Biochemist: The target is LYR motif-containing protein 2 from Coemansia, possibly a single domain of it: MTPTRANKGQPALSLQQFIQRGQVILMYRKYMRLTKQIPDKPSRREMREWIRGDFDRYRSESDPRRIEVLLAQASRQYKNMESGMFPIQ

The starting binder is a nanobody: QVQLQESGGGLVQPGGSLRLSCAASGFTFSSNYMYWVRQAPEKGLEWVSTISKDGSDKYYKESVKGRFTVSRDNAKNTLYLQMNSLKPEDAAQYYCATFEFRPFRFVQYYRGQGTQVTVSS

Predicted structure:
Amino acid sequence: MTPTRANKGQPALSLQQFIQRGQVILMYRKYMRLTKQIPDKPSRREMREWIRGDFDRYRSESDPRRIEVLLAQASRQYKNMESGMFPIQ
Amino acid sequence: QVQLQESGGGLVQPGGSLRLSCAASGFTFSSNYMYWVRQAPEKGLEWVSTISKDGSDKYYKESVKGRFTVSRDNAKNTLYLQMNSLKPEDAAQYYCATFEFRPFRFVQYYRGQGTQVTVSS
Repeated sequence: MTPTRANKGQPALSLQQFIQRGQVILMYRKYMRLTKQIPDKPSRREMREWIRGDFDRYRSESDPRRIEVLLAQASRQYKNMESGMFPIQ
Repeated sequence: QVQLQESGGGLVQPGGSLRLSCAASGFTFSSNYMYWVRQAPEKGLEWVSTISKDGSDKYYKESVKGRFTVSRDNAKNTLYLQMNSLKPEDAAQYYCATFEFRPFRFVQYYRGQGTQVTVSS
């Protein structure tokens, strides 16, 4: 994850913000790993582009409460995809 | 309210043919890649075929190439799978699936209820 404009010239993140940044990165990595189950390259690439767009919203969001809601939404959709997609090896 | 409903399954002898259909609603069908997947008893879901948005590009699992043909009719919001030269190994519950993308929402995955294909010797 690249830094957002909100972090330009600012003090270090709070412990809560640091933890949330780690949670966002881990969730992003889980989604990207899941896309490996899509066998054809064009649709896998489109999926990855949309996932990046979804997670870029986290970079523009500065409110820890809003980020928490977005993480919960992402987790629910990940579980739906994981349970219903192609088998994970 | 995305809905995917498969039909056309049944019992067929080895070497026979079936044509599966998937009726789609609740999204812009022509904007989505569509997938066929299958699940045999005691096995996981297995990808079978992918078709591009306008139907011009088609992809198949190696074991079905030359026997199965995926197609779509975007005017009727319907996906098809023509299955020829069926083998006992092709017996499975067949599902159609898609991903829906919306701004400000995470990607959504949808799969229908499936239709059973049985191949008896």

Where do they meet?

Structural biologist: On the target's helices and the loops around its D40 and F86. The nanobody's CDR3 lies against target M47, W50, D54 and M81, while CDR1 and CDR2 meet target D40, P42, S43 and E46. Numbering is sequential along each chain, without an antibody scheme. All structures and binding effects here are computed predictions, with no experimental measurements behind them.

Biochemist: What does Y109->F do in the binder's CDR3?

Structural biologist: It is predicted to be harmless but no improvement, so the starting design remains our baseline, the best so far. Removing the hydroxyl costs a hydrogen bond to the backbone of target G84, and packing shifts from target M81 and M85 toward F86. The backbone bond to target N80 survives.

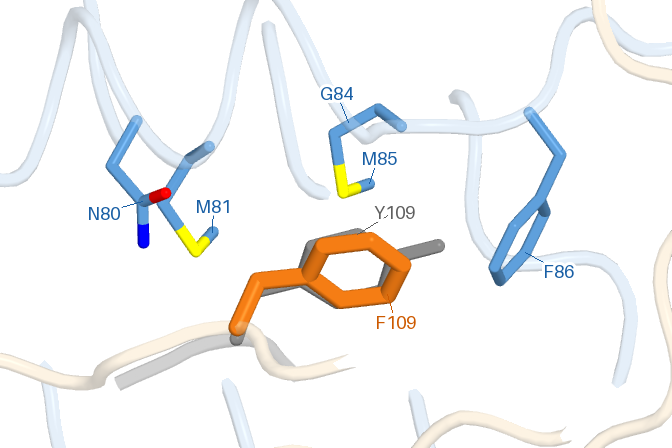
Y109->F beside target N80, G84 and F86, with the old side chain gray, the new one orange and target residues blue. Dashes in these pictures mark polar contacts in a single prediction; only those that persist from model to model count as bonds in the text.

Biochemist: How about F99->N, F106->I and Q108->E together?

Structural biologist: That variant ranks far worse, and it cannot be placed reliably. In the baseline, F99 rests against target I38, M47 and M85, F106 lies between target F55 and A74, and Q108 hydrogen-bonds to target Q77. Polar asparagine plausibly suits F99's greasy patch poorly, but no substitution is isolated.

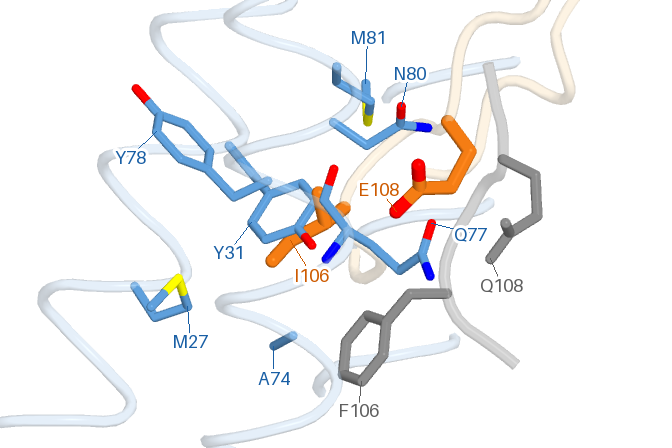
F106->I and Q108->E laid onto the earlier pose, near target Y31, A74 and Q77.

Biochemist: And Y35->H in CDR1, with F99->G and F106->Y?

Structural biologist: The calculation strongly disfavors it, again without a dependable structure. Glycine removes F99's hydrophobic ring, and histidine replaces a tyrosine that hydrogen-bonds to target S43 and touches target F86. Either loss could matter, as could the added hydroxyl at 106.

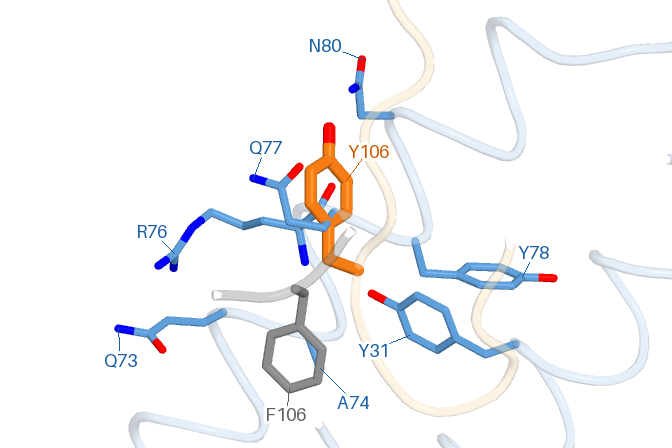
F106->Y overlaid on the earlier pose, near target Q73, A74 and Q77.

Biochemist: What about F101->W, F104->L and V107->I in CDR3?

Structural biologist: This ranks better and becomes the baseline. W101 stays against target W50 and trades contact with target M47 for a hydrogen bond to D54. The larger I107 reaches target W50 and adds a backbone bond to target Q77, while F99 also gains W50. L104 only grazes target R57, where phenylalanine had packed. The credit cannot be divided among the three.

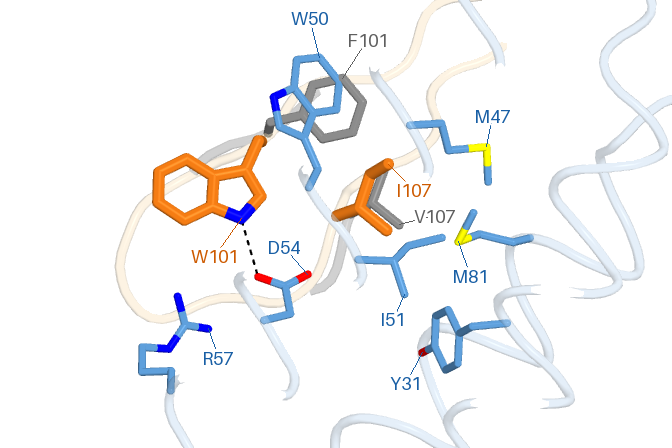
V107->I and F101->W among target M47, W50, D54 and M81.

Biochemist: Suppose the neighboring charge is reversed, with R105->E?

Structural biologist: That is predicted to impair binding, so arginine stays. Both side chains merely brush target D54 and R57, so direct contacts don't explain it. Repulsion between glutamate and target D54 is one possibility.

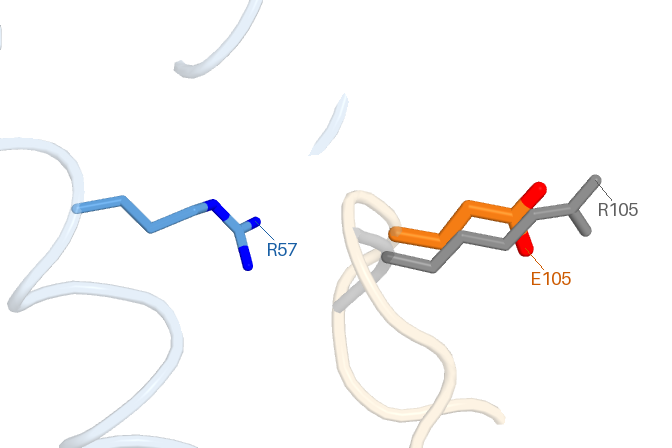
R105->E near target R57.

Biochemist: How do W101->F, L104->G and F106->I fare?

Structural biologist: Together they are predicted to improve binding, and all carry forward. I106 keeps target D54, F55 and A74 and reaches target Y31, so a branched side chain may fit well there. F101 gives up the bond to target D54 but touches target E46, M47 and W50. Position 104 remains marginal, and F99 and I107 lose target W50.

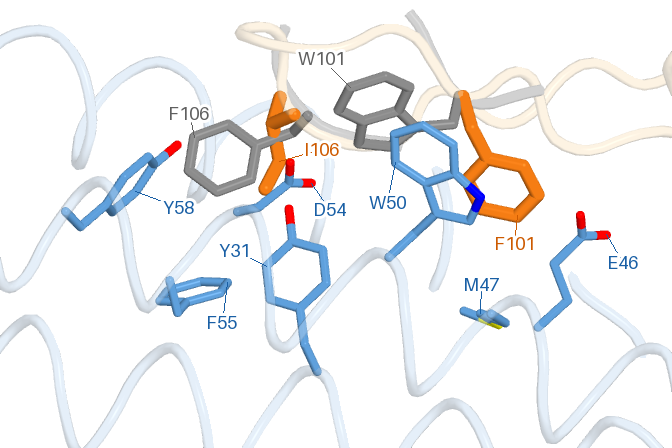
F106->I and W101->F with target Y31, W50, D54 and F55.

Biochemist: What happens with F101->S alone?

Structural biologist: It is expected to be a much stronger binder, and is the new baseline. Serine touches only target W50, giving up target E46 and M47. Binder P103 leaves W50, while F99 and I107 regain it. I infer that a small residue lets the loop settle more comfortably, although those regained contacts also existed with W101 and cannot be the whole explanation.

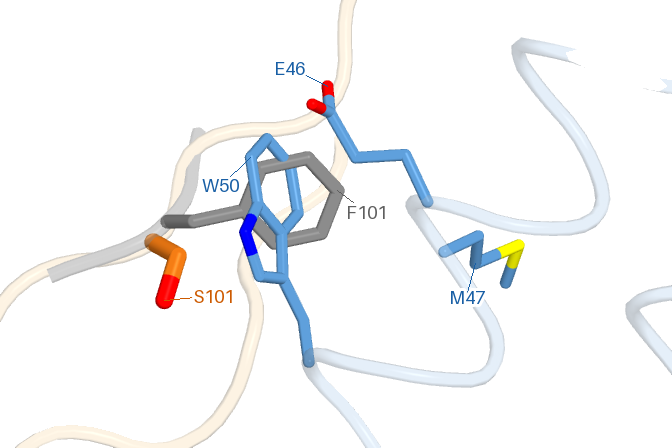
F101->S beside target E46, M47 and W50.

Biochemist: And S101->Y at that same position?

Structural biologist: It probably ranks worse, so serine stays. Tyrosine recovers phenylalanine's contacts, but F99 and I107 lose target W50, and I107 also loses target I51. The ring may gain its contacts at its neighbors' expense.

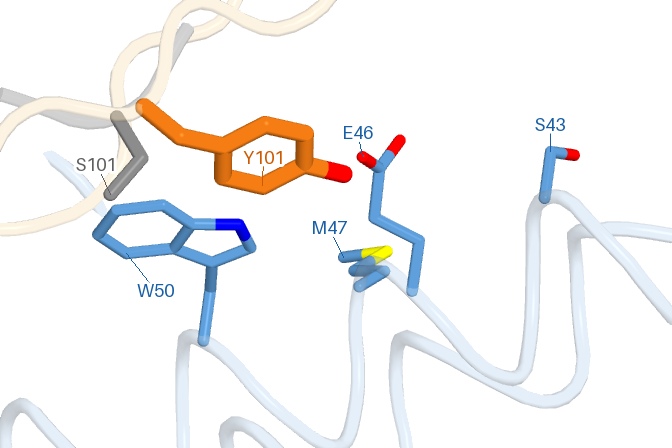
S101->Y beside target S43, E46, M47 and W50.

Biochemist: What of Y33->M, Y59->W and G104->D, one in each CDR?

Structural biologist: The combination is predicted to be very harmful. Both tyrosines lie against target P42, and neither replacement does. M33 also loses target E46, and D104 finds no lasting partner. Aromatic rings stack well on proline, so uncovering P42 is a plausible contributor.

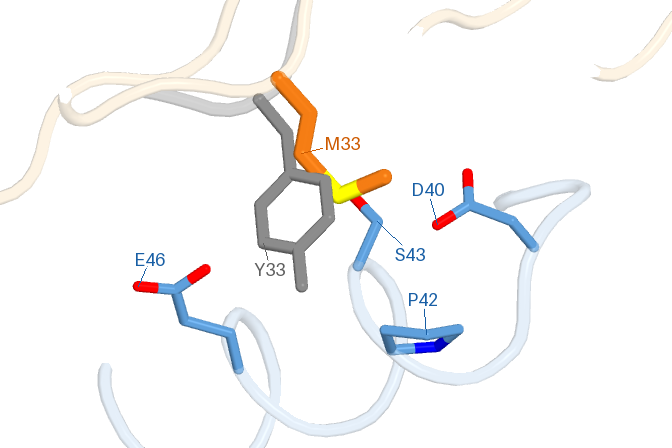
Y33->M near target D40, P42, S43 and E46.

Biochemist: How does Y33->S do by itself?

Structural biologist: It ranks far worse. Tyrosine covers target P42, S43 and E46, whereas serine scarcely reaches S43. The salt bridge from binder K53 to target E46 also disappears, suggesting that the ring both supplies packing and supports that charge pair.

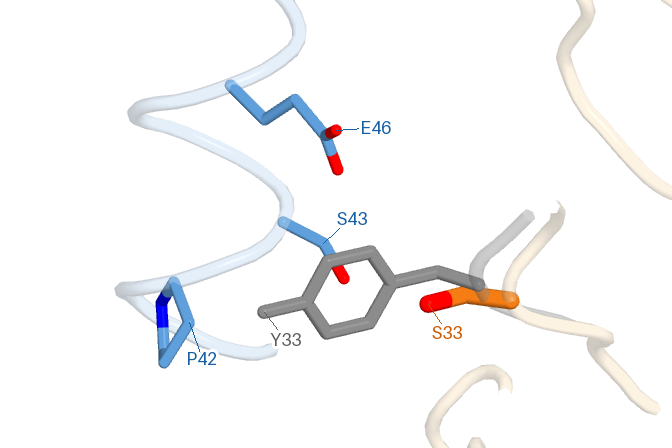
Y33->S facing target P42, S43 and E46.

Biochemist: Back in CDR3, what about E100->S, I106->E and Y109->V?

Structural biologist: That variant is expected to be a much weaker binder, and its position on the target is uncertain. Glutamate would put a negative charge beside target D54 and the rings of target Y31, F55 and Y58. Valine would struggle to match Y109's coverage of target M81, G84, M85 and F86. Both ideas are inferences from the baseline, where E100 makes little contact.

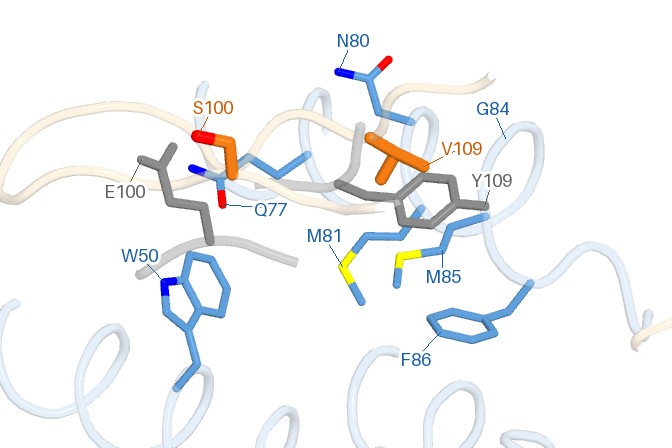
Y109->V and E100->S with target W50, M81, M85 and F86.

Biochemist: And E100->W alone?

Structural biologist: It is strongly disfavored by the calculation. Neither residue does more than skim target W50, yet F99 and S101 lose their hold on it, and I107 loses target I51. The bulky ring may disturb the loop's shape.

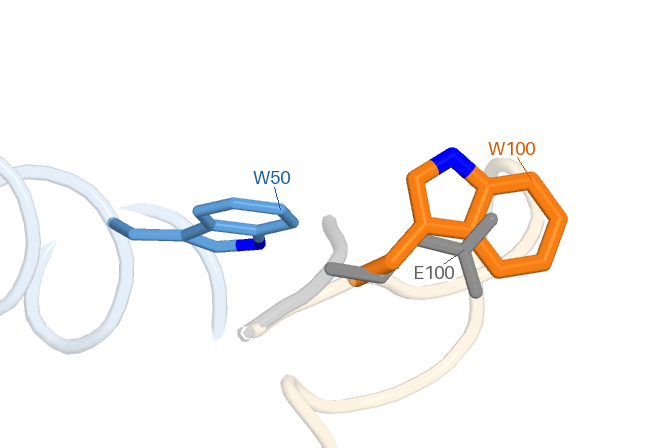
E100->W near target W50.

Biochemist: What comes of Y35->F, S101->F and Y109->W?

Structural biologist: They are predicted to impair binding severely, and no trustworthy arrangement emerges. The variant removes the hydroxyls that bond to target S43 and G84 and restores bulk at 101. Phenylalanine there already ranks well below serine, though the other substitutions may contribute.

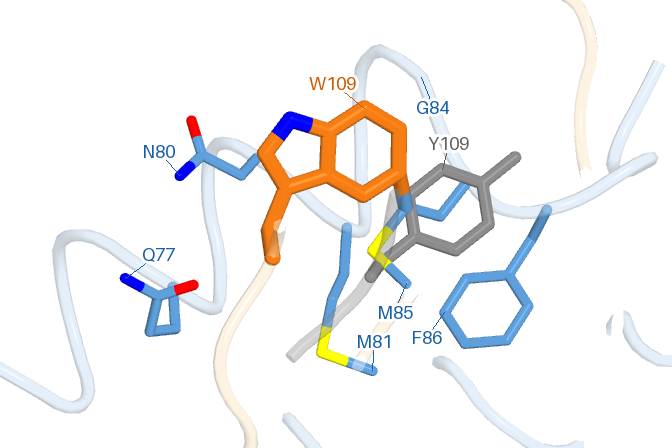
Y109->W beside target N80, M81, G84 and F86.

Biochemist: How about Y33->F, S101->G and G104->A?

Structural biologist: This ranks far worse. F33 keeps tyrosine's contacts and A104 stays peripheral, but G101 hardly reaches target W50. F99 loses W50 too, and I107 loses target M81. Glycine may loosen the loop, though the three effects cannot be separated.

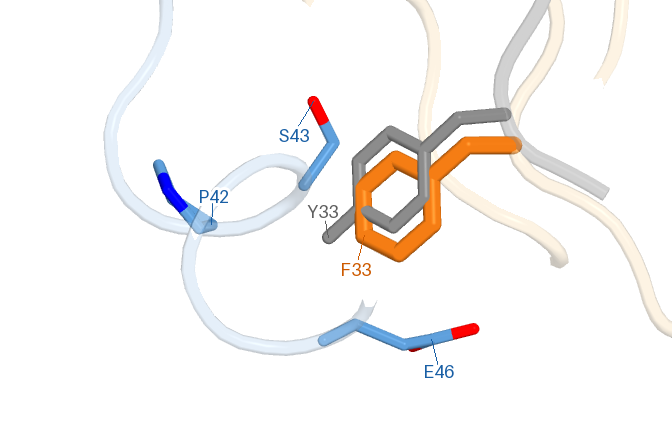
Y33->F against target P42, S43 and E46.

Biochemist: What do G104->F, I106->G and I107->V give?

Structural biologist: A much weaker binder is expected, with no reliable placement. Glycine deletes the side chain that meets target Y31 and F55, and valine shortens the one against target M47, W50, I51 and M81. A ring at 104, out by target R57, apparently cannot compensate.

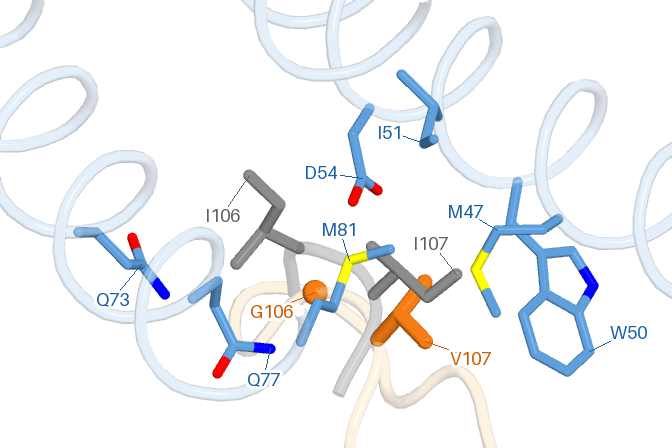
I107->V and I106->G among target M47, W50, I51, D54 and M81.

Biochemist: And F99->N, I107->V and Q108->E?

Structural biologist: These are predicted to be very harmful, and the complex is too uncertain to read new contacts from. In the baseline, F99 and I107 share target M47, W50 and M81, while Q108 only grazes the target. Making F99 polar and I107 smaller probably erodes that hydrophobic cluster.

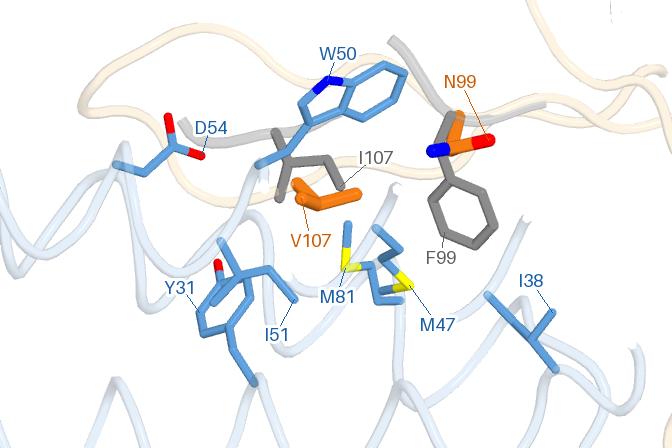
I107->V and F99->N laid onto the earlier pose, near target I38, M47, W50 and M81.

Biochemist: Which design is best overall?

Structural biologist: The one carrying F101->S, F104->G, F106->I and V107->I. It ranks far better than the start, with a confidently predicted interface: QVQLQESGGGLVQPGGSLRLSCAASGFTFSSNYMYWVRQAPEKGLEWVSTISKDGSDKYYKESVKGRFTVSRDNAKNTLYLQMNSLKPEDAAQYYCATFESRPGRIIQYYRGQGTQVTVSS

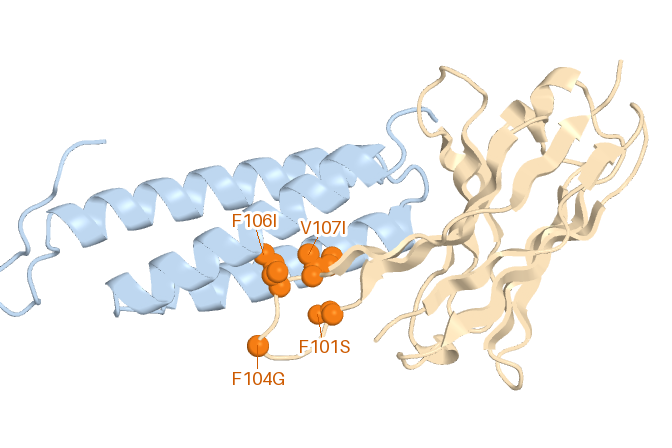
The whole final complex, with the target pale blue, the binder pale orange and side chains that differ from the start as orange spheres.

Biochemist: So what does this target want from a binder?

Structural biologist: The predictions favor a hydrophobic CDR3 core, with F99 and I107 against target M47, W50 and M81, and I106 against target Y31 and F55. Serine is preferred at 101, and glycine suffices at 104. Position 109 carries a ring beside target G84, where phenylalanine matches tyrosine in the starting design.

Around that core, the favored design keeps aromatic Y33 and Y59 on target P42, Y35 hydrogen-bonded to target S43, and K53 paired with target E46. Framework V37, L45 and W47 hold the target's tail around F86.

The clearest things to avoid, from single substitutions, are serine at 33, tryptophan at 100, phenylalanine and probably tyrosine at 101, and glutamate at 105. Asparagine or glycine at 99 and glutamate or glycine at 106 also look unfavorable, though they appear only in combinations.